Side-chain swaps in a minibinder against a Bacillales DUF4375 domain-containing protein

Target sequence: MKKTKYFISIMLIIFIGYFSYYITQYDIKDKKTDIQSNLMVWINRGSPGIIPEVIDVVQLGDTSSHIVLLQIQNGSFGYAHLIKGWNGKFKIDHSGHGTNIVHYQEIQTNNGMYGVLVGRNPDLKIDHIVADLFYEDFSFISNVNAEEKFVRYKKFSKEVKKTFPAELTYYNNNGTVIEVSDL

Starting minibinder, 70 residues: MKLVAHVKAKQGYIYVKYELDSAEEWAAANKIITKKYKAQDPNAKIYFWYQRYPPKNGKERFYIKARIKK

The site centres on an exposed strand of the target. The binder's third strand lies alongside it, with Phe48, Tyr50 and Arg52 making backbone hydrogen bonds to target Thr99, His97 and Ser95. Between them, binder Trp49 and Gln51 reach a patch around target Tyr79, His103 and Gln105. On the flanks, the binder's Gln11 loop meets target Glu167 and Thr169, and binder Glu60 pairs with target Arg45.

All structures and binding effects here come from computation, not measurement. Each mutant is ranked against the parent, meaning the best design so far, and every swap is in the binder.

1. Problem: Is lysine 45 to asparagine predicted to enhance binding? Solution: No, predicted binding is unaltered, and the parent stays. Lys45, on the third strand, rests against target Ser181, while the shorter asparagine finds no lasting partner. That contact seems to contribute little.

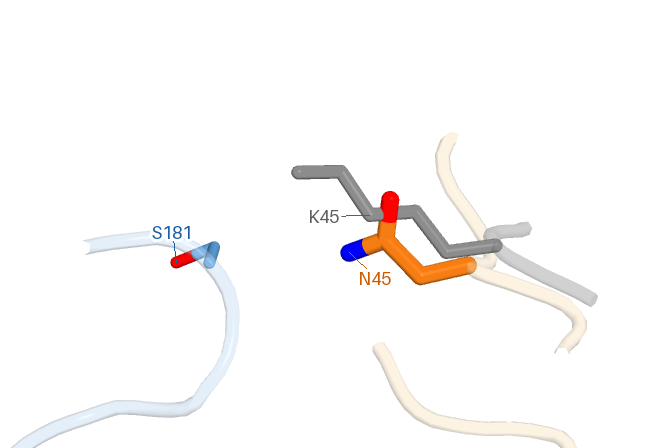
Lysine 45 to asparagine beside target Ser181, with the old side chain in gray, the new one in orange and the target in blue. In every panel, a dashed line is a polar contact in that particular model; the description keeps to bonds found in a majority of the models.

2. Problem: Is tyrosine 50 to phenylalanine a predicted gain-of-affinity swap? Solution: No, computed affinity is about the same, so tyrosine stays. Both rings lie against target His97, and the backbone pairing holds, which suggests that the hydroxyl is dispensable. Binder Lys65 also picks up a contact with target Phe164.

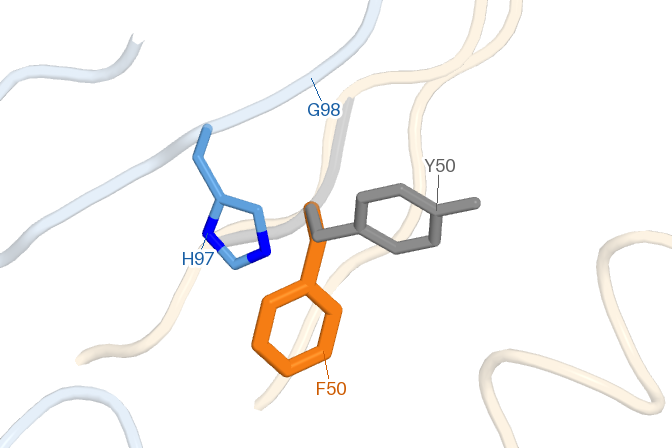
Tyrosine 50 to phenylalanine, with target His97 and Gly98.

3. Problem: Does tyrosine 50 to methionine disrupt the modelled association? Solution: No, it is unaffected in the model, and the parent is kept. Methionine gives up the packing against target His97 but retains the backbone hydrogen bond, while binder Trp49 adds a contact with target Gly78. Strand pairing probably matters more here than the ring does.

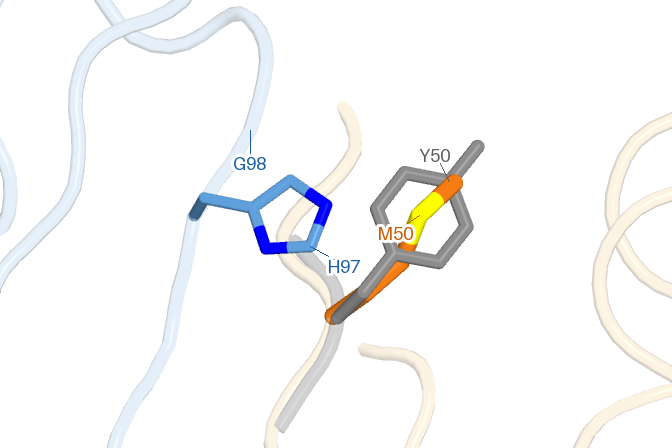
Tyrosine 50 to methionine, with target His97 and Gly98.

4. Problem: Is the proline 54 to alanine mutant predicted to be the better binder? Solution: Yes, it is predicted to be far better and becomes the parent. In the loop after the third strand, both residues sit against target Trp42 and Asp93, but alanine adds a backbone hydrogen bond with Asp93. Proline has no amide hydrogen and restricts the backbone, so replacing it plausibly lets the strand pairing run further. Elsewhere, binder Ala9 meets target Glu167, binder Trp26 meets target Ser47, and binder Gln11 bonds to the backbone of target Leu168.

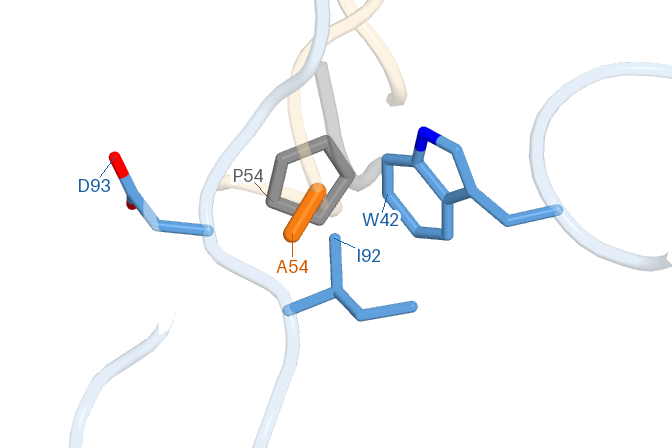
Proline 54 to alanine, with target Trp42, Ile92 and Asp93.

5. Problem: Do glutamine 11 to histidine and tyrosine 50 to threonine together enhance predicted binding? Solution: No, they greatly reduce predicted binding, and neither is kept. Gln11 hydrogen-bonds to target Glu167, Thr169 and the Leu168 backbone, whereas histidine only leans on Glu167. Thr50 keeps its backbone bond to target His97 without the packing, and the binder's helix loses contact with target Gly46 and Ser47. Since methionine at 50 sheds the same His97 packing harmlessly, the lost Gln11 bonds are the likelier cause, though neither swap is tested alone.

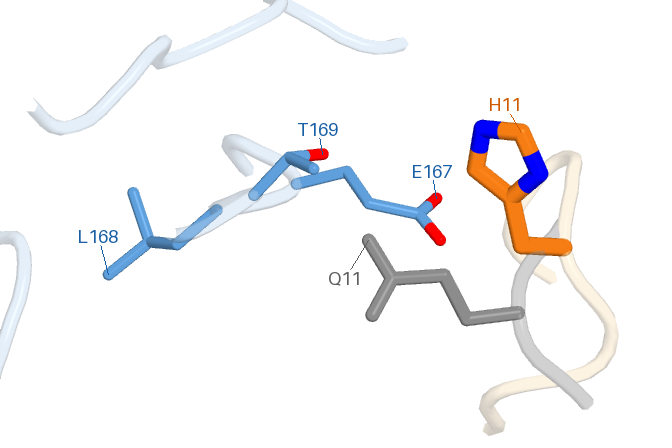
Glutamine 11 to histidine, with target Glu167, Leu168 and Thr169.

6. Problem: Do lysine 65 to glutamine and arginine 67 to asparagine give a computed gain of affinity? Solution: Yes, computed affinity improves, and both pass into the parent. On the fourth strand, Lys65 lies against target Phe164, while glutamine only grazes that residue and target His103. Position 67 trades a faint contact with target Tyr170 for one with Asn100. Binder Tyr47 gains packing against target Asn100, and binder Lys69 loses its salt bridge to target Glu179. These contacts do not clearly explain the gain, and neither swap can take the credit alone.

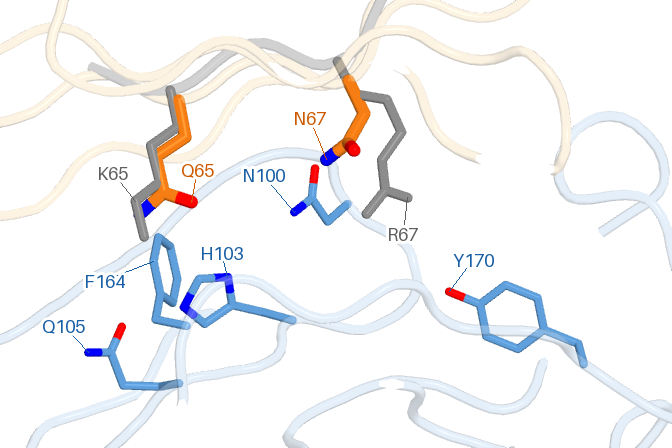
Lysine 65 to glutamine and arginine 67 to asparagine, with target Asn100, His103, Phe164 and Tyr170.

7. Problem: Is arginine 52 to tyrosine expected to disrupt association? Solution: Yes, predicted association is severely disrupted, so arginine stays. Despite lying near the positive charge of target Arg45, binder Arg52 hydrogen-bonds to the backbone of target Trp42, Ile43 and Arg45. Tyrosine keeps the strand pairing and packs in the same area but makes none of those side-chain bonds. Arginine's several hydrogen-bond donors probably suit the carbonyls at the end of this target helix. Farther away, binder Gln11 loses its bond to target Leu168.

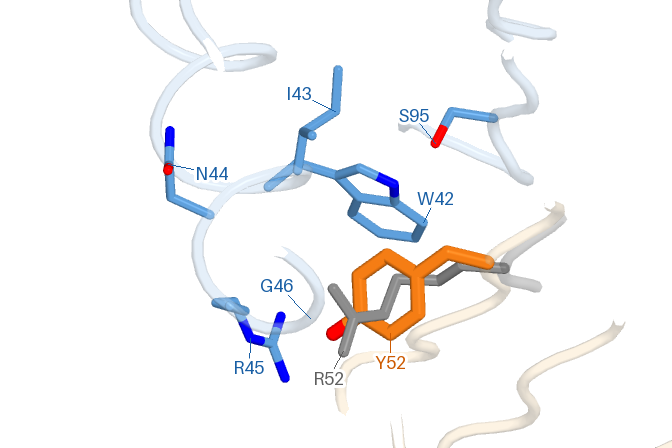
Arginine 52 to tyrosine, with target Trp42, Ile43, Arg45, Gly46 and Ser95.

8. Problem: Is the glutamine 51 to glutamate mutant predicted to be the better binder? Solution: No, it is predicted to be comparable, and the parent stands. Gln51 hydrogen-bonds to target Tyr79 and Gln105, which the similarly sized but charged glutamate merely brushes. Binder Trp49 also loses touch with target Gly78. Apparently these contacts can be spared when the rest of the interface is intact.

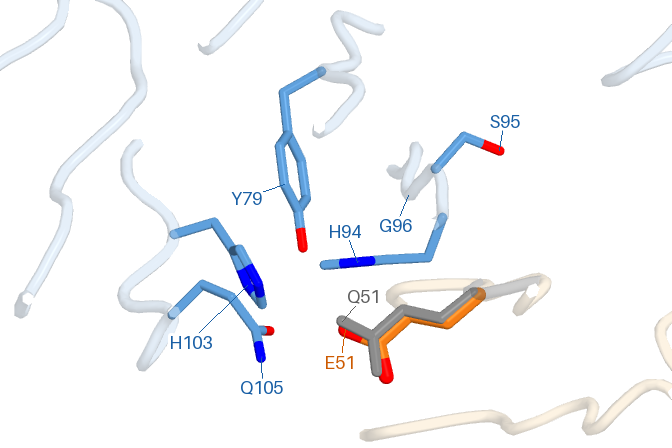
Glutamine 51 to glutamate, with target Tyr79, His103 and Gln105.

9. Problem: Do tyrosine 13 to aspartate and glutamine 51 to histidine enhance modelled binding? Solution: No, they reduce modelled binding and are dropped. On the second strand, Tyr13 rests against target Glu167, so aspartate puts one negative charge beside another. Binder Lys10 and Gln11 also lose hydrogen bonds to that glutamate. His51 keeps the bonds to target Tyr79 and Gln105 and adds packing, so repulsion at position 13 is the more plausible cause, although it is not isolated.

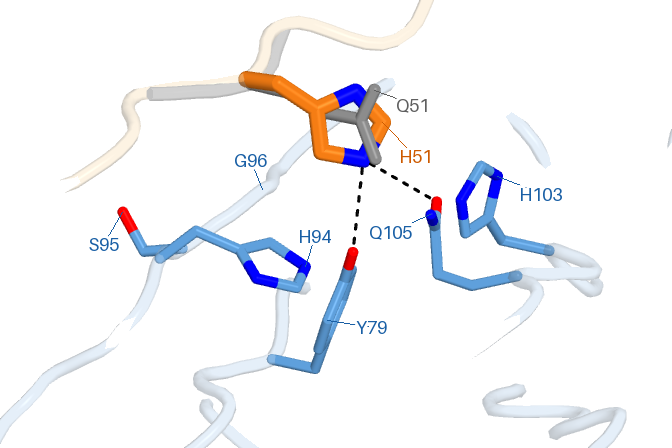
Glutamine 51 to histidine, with target Tyr79, Gly96 and Gln105.

10. Problem: Do glutamine 51 to arginine and glutamine 65 to methionine bring a predicted gain of affinity? Solution: No, predicted affinity falls sharply, and the parent is unchanged. Arg51 bonds to target Gln105 but no longer to Tyr79. Its binder neighbours suffer too: Arg52 loses its bond to the target Trp42 backbone, and Tyr53 its bond to target Gln105. Met65, like glutamine, hardly reaches the target. The long, charged arginine may unsettle the central strand, though a role for methionine cannot be excluded.

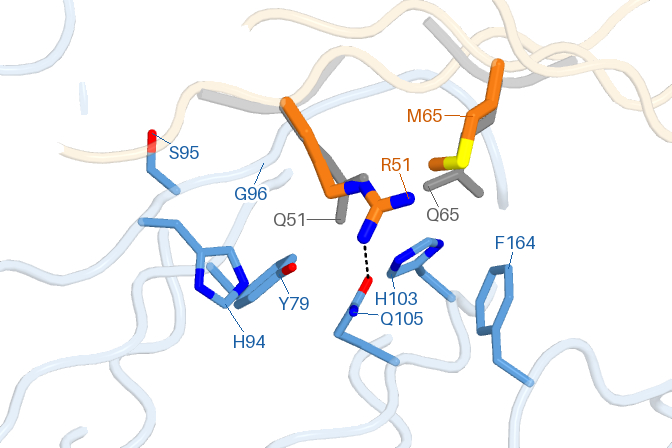
Glutamine 51 to arginine and glutamine 65 to methionine, with target Tyr79, His103, Gln105 and Phe164.

11. Problem: Do tryptophan 49 to phenylalanine and tyrosine 50 to valine disrupt the computed association? Solution: No, computed association is unaffected, and the parent stays. Phe49 lacks tryptophan's hydrogen bond to target His103 and its reach to Phe77 and Gly78, yet covers the rest of the patch. Val50 keeps both packing and backbone pairing with target His97. A smaller ring at 49 seems adequate in this setting, where binder Lys69 also regains its salt bridge to target Glu179.

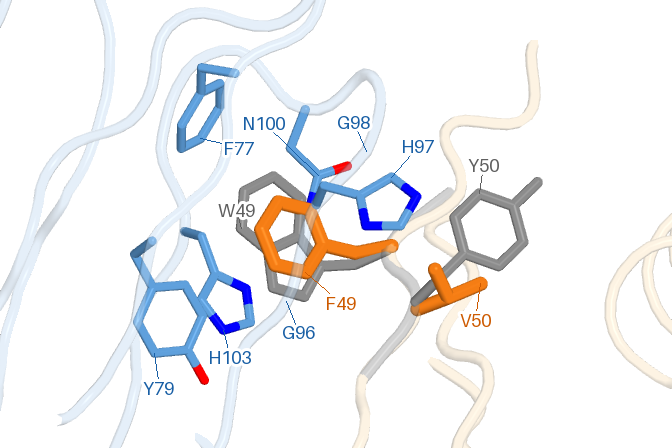
Tryptophan 49 to phenylalanine and tyrosine 50 to valine, with target Phe77, Tyr79, His97 and His103.

12. Problem: Is the mutant with alanine 9 to glutamine and glutamate 60 to alanine predicted to bind better? Solution: No, it is predicted to be comparable, and neither swap carries forward. Gln9, on the first strand, touches target Glu167 as alanine does. Ala60 removes the loop's salt bridge to target Arg45, and binder Ala54 slips off target Trp42. The salt bridge appears to be worth little, unless Gln9 offsets its loss.

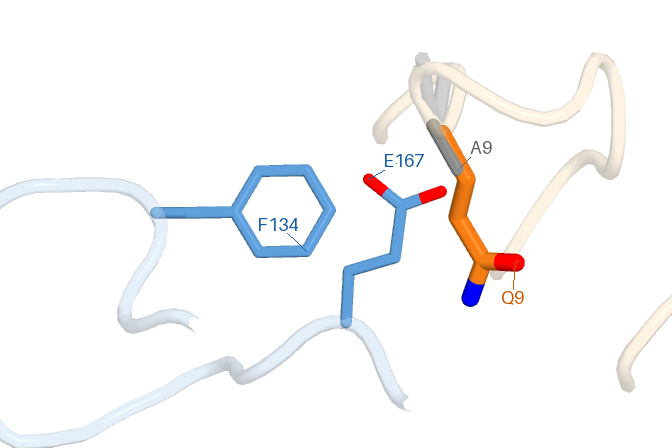
Alanine 9 to glutamine, with target Phe134 and Glu167.

13. Problem: Does tyrosine 15 to arginine enhance predicted binding? Solution: No, predicted binding is unaltered, so tyrosine remains. Its ring, on the second strand, lies against target Phe164 and Pro165, whereas arginine hydrogen-bonds to the backbone of target Ala166. The new bond may roughly repay the lost packing.

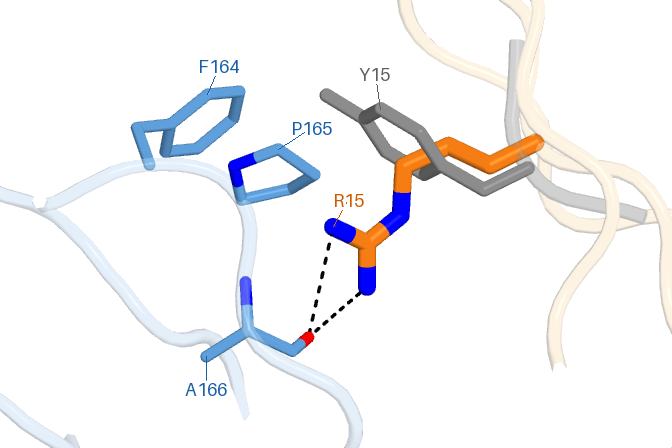
Tyrosine 15 to arginine, with target Phe164, Pro165 and Ala166.

14. Problem: Is lysine 45 to methionine a gain-of-affinity swap in the model? Solution: No, modelled affinity is unchanged, and the parent is kept. Methionine preserves the contact with target Ser181, and binder Lys69 again pairs with target Glu179. As with asparagine, removing the charge at 45 seems not to matter.

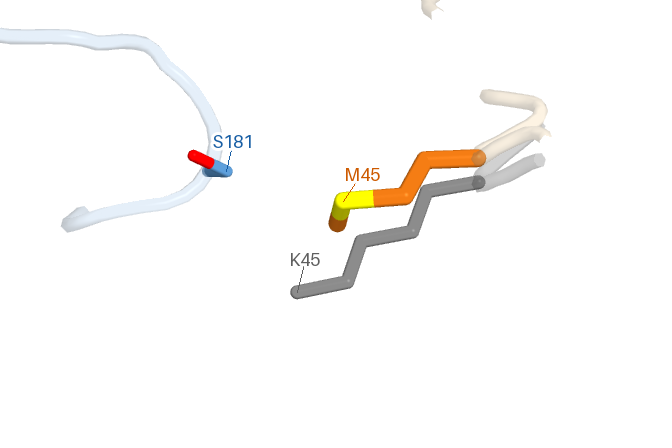
Lysine 45 to methionine, with target Ser181.

15. Problem: Do tryptophan 49 to phenylalanine and glutamine 51 to glutamate disrupt predicted association? Solution: Yes, predicted association is weakened, and the pair is dropped. Phe49 loses the bond to target His103 and the packing against Phe77, Gly78 and Asn100. Glu51 bonds to target Tyr79, but neither it nor binder Tyr53 bonds to target Gln105. Each swap is tolerated without the other in mutants 8 and 11, which suggests that these neighbours cover for each other on their shared patch.

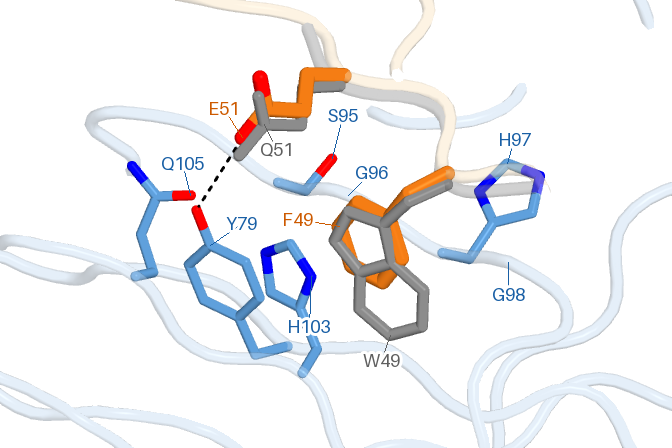
Tryptophan 49 to phenylalanine and glutamine 51 to glutamate, with target Tyr79, His103 and Gln105.

16. Problem: Is the lysine 69 to tyrosine mutant predicted to be the better binder? Solution: Yes, it is predicted to be better and becomes the parent. At the end of the fourth strand, both side chains lie against target Val180. A broad, uncharged ring may suit that nonpolar residue better than lysine does, although the unchanged contacts do not establish why.

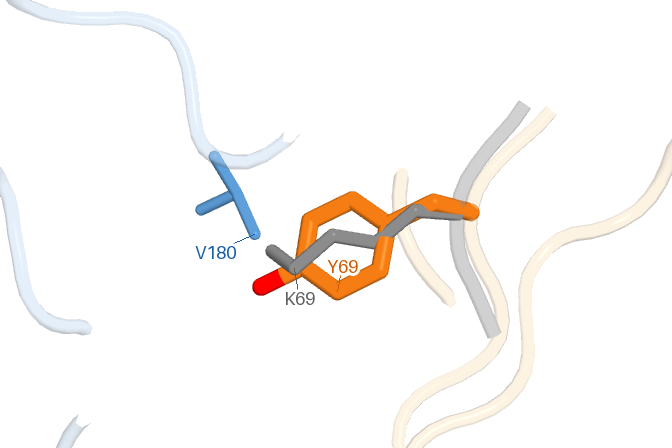
Lysine 69 to tyrosine, with target Val180.

The best design in the series combines proline 54 to alanine, lysine 65 to glutamine, arginine 67 to asparagine and lysine 69 to tyrosine. It is predicted to bind far better than the start, and its interface is modelled with confidence.

Final sequence: MKLVAHVKAKQGYIYVKYELDSAEEWAAANKIITKKYKAQDPNAKIYFWYQRYAPKNGKERFYIQANIYK

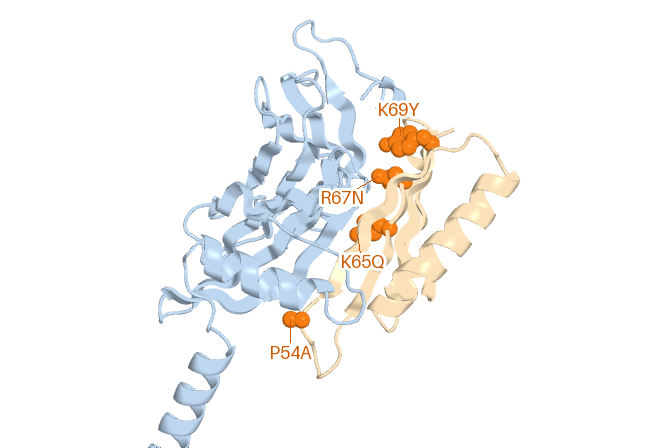
The whole final complex, with the target in pale blue, the binder in pale orange and the side chains that differ from the start as orange spheres.

Against this target, the predictions favor a binder strand that pairs with the target backbone from Thr99 through to Asp93, with alanine rather than proline at binder position 54. Along that strand they favor arginine at 52, to bond to the target backbone around Trp42, and an aromatic ring at 49 beside a neutral hydrogen-bonding residue at 51. Tryptophan and glutamine serve well there. On the flanks they favor glutamine at 11 against target Glu167 to Thr169, tyrosine at 69 against target Val180, and the neutral pair of glutamine at 65 and asparagine at 67.

Binder positions 9, 15, 45 and 60 tolerate the swaps tried, and position 50 accepts several nonpolar side chains. The predictions argue against tyrosine at 52 and against weakening 49 and 51 together. On the less certain evidence of paired swaps, they also discourage histidine at 11, arginine at 51, and an acidic residue at 13 beside target Glu167.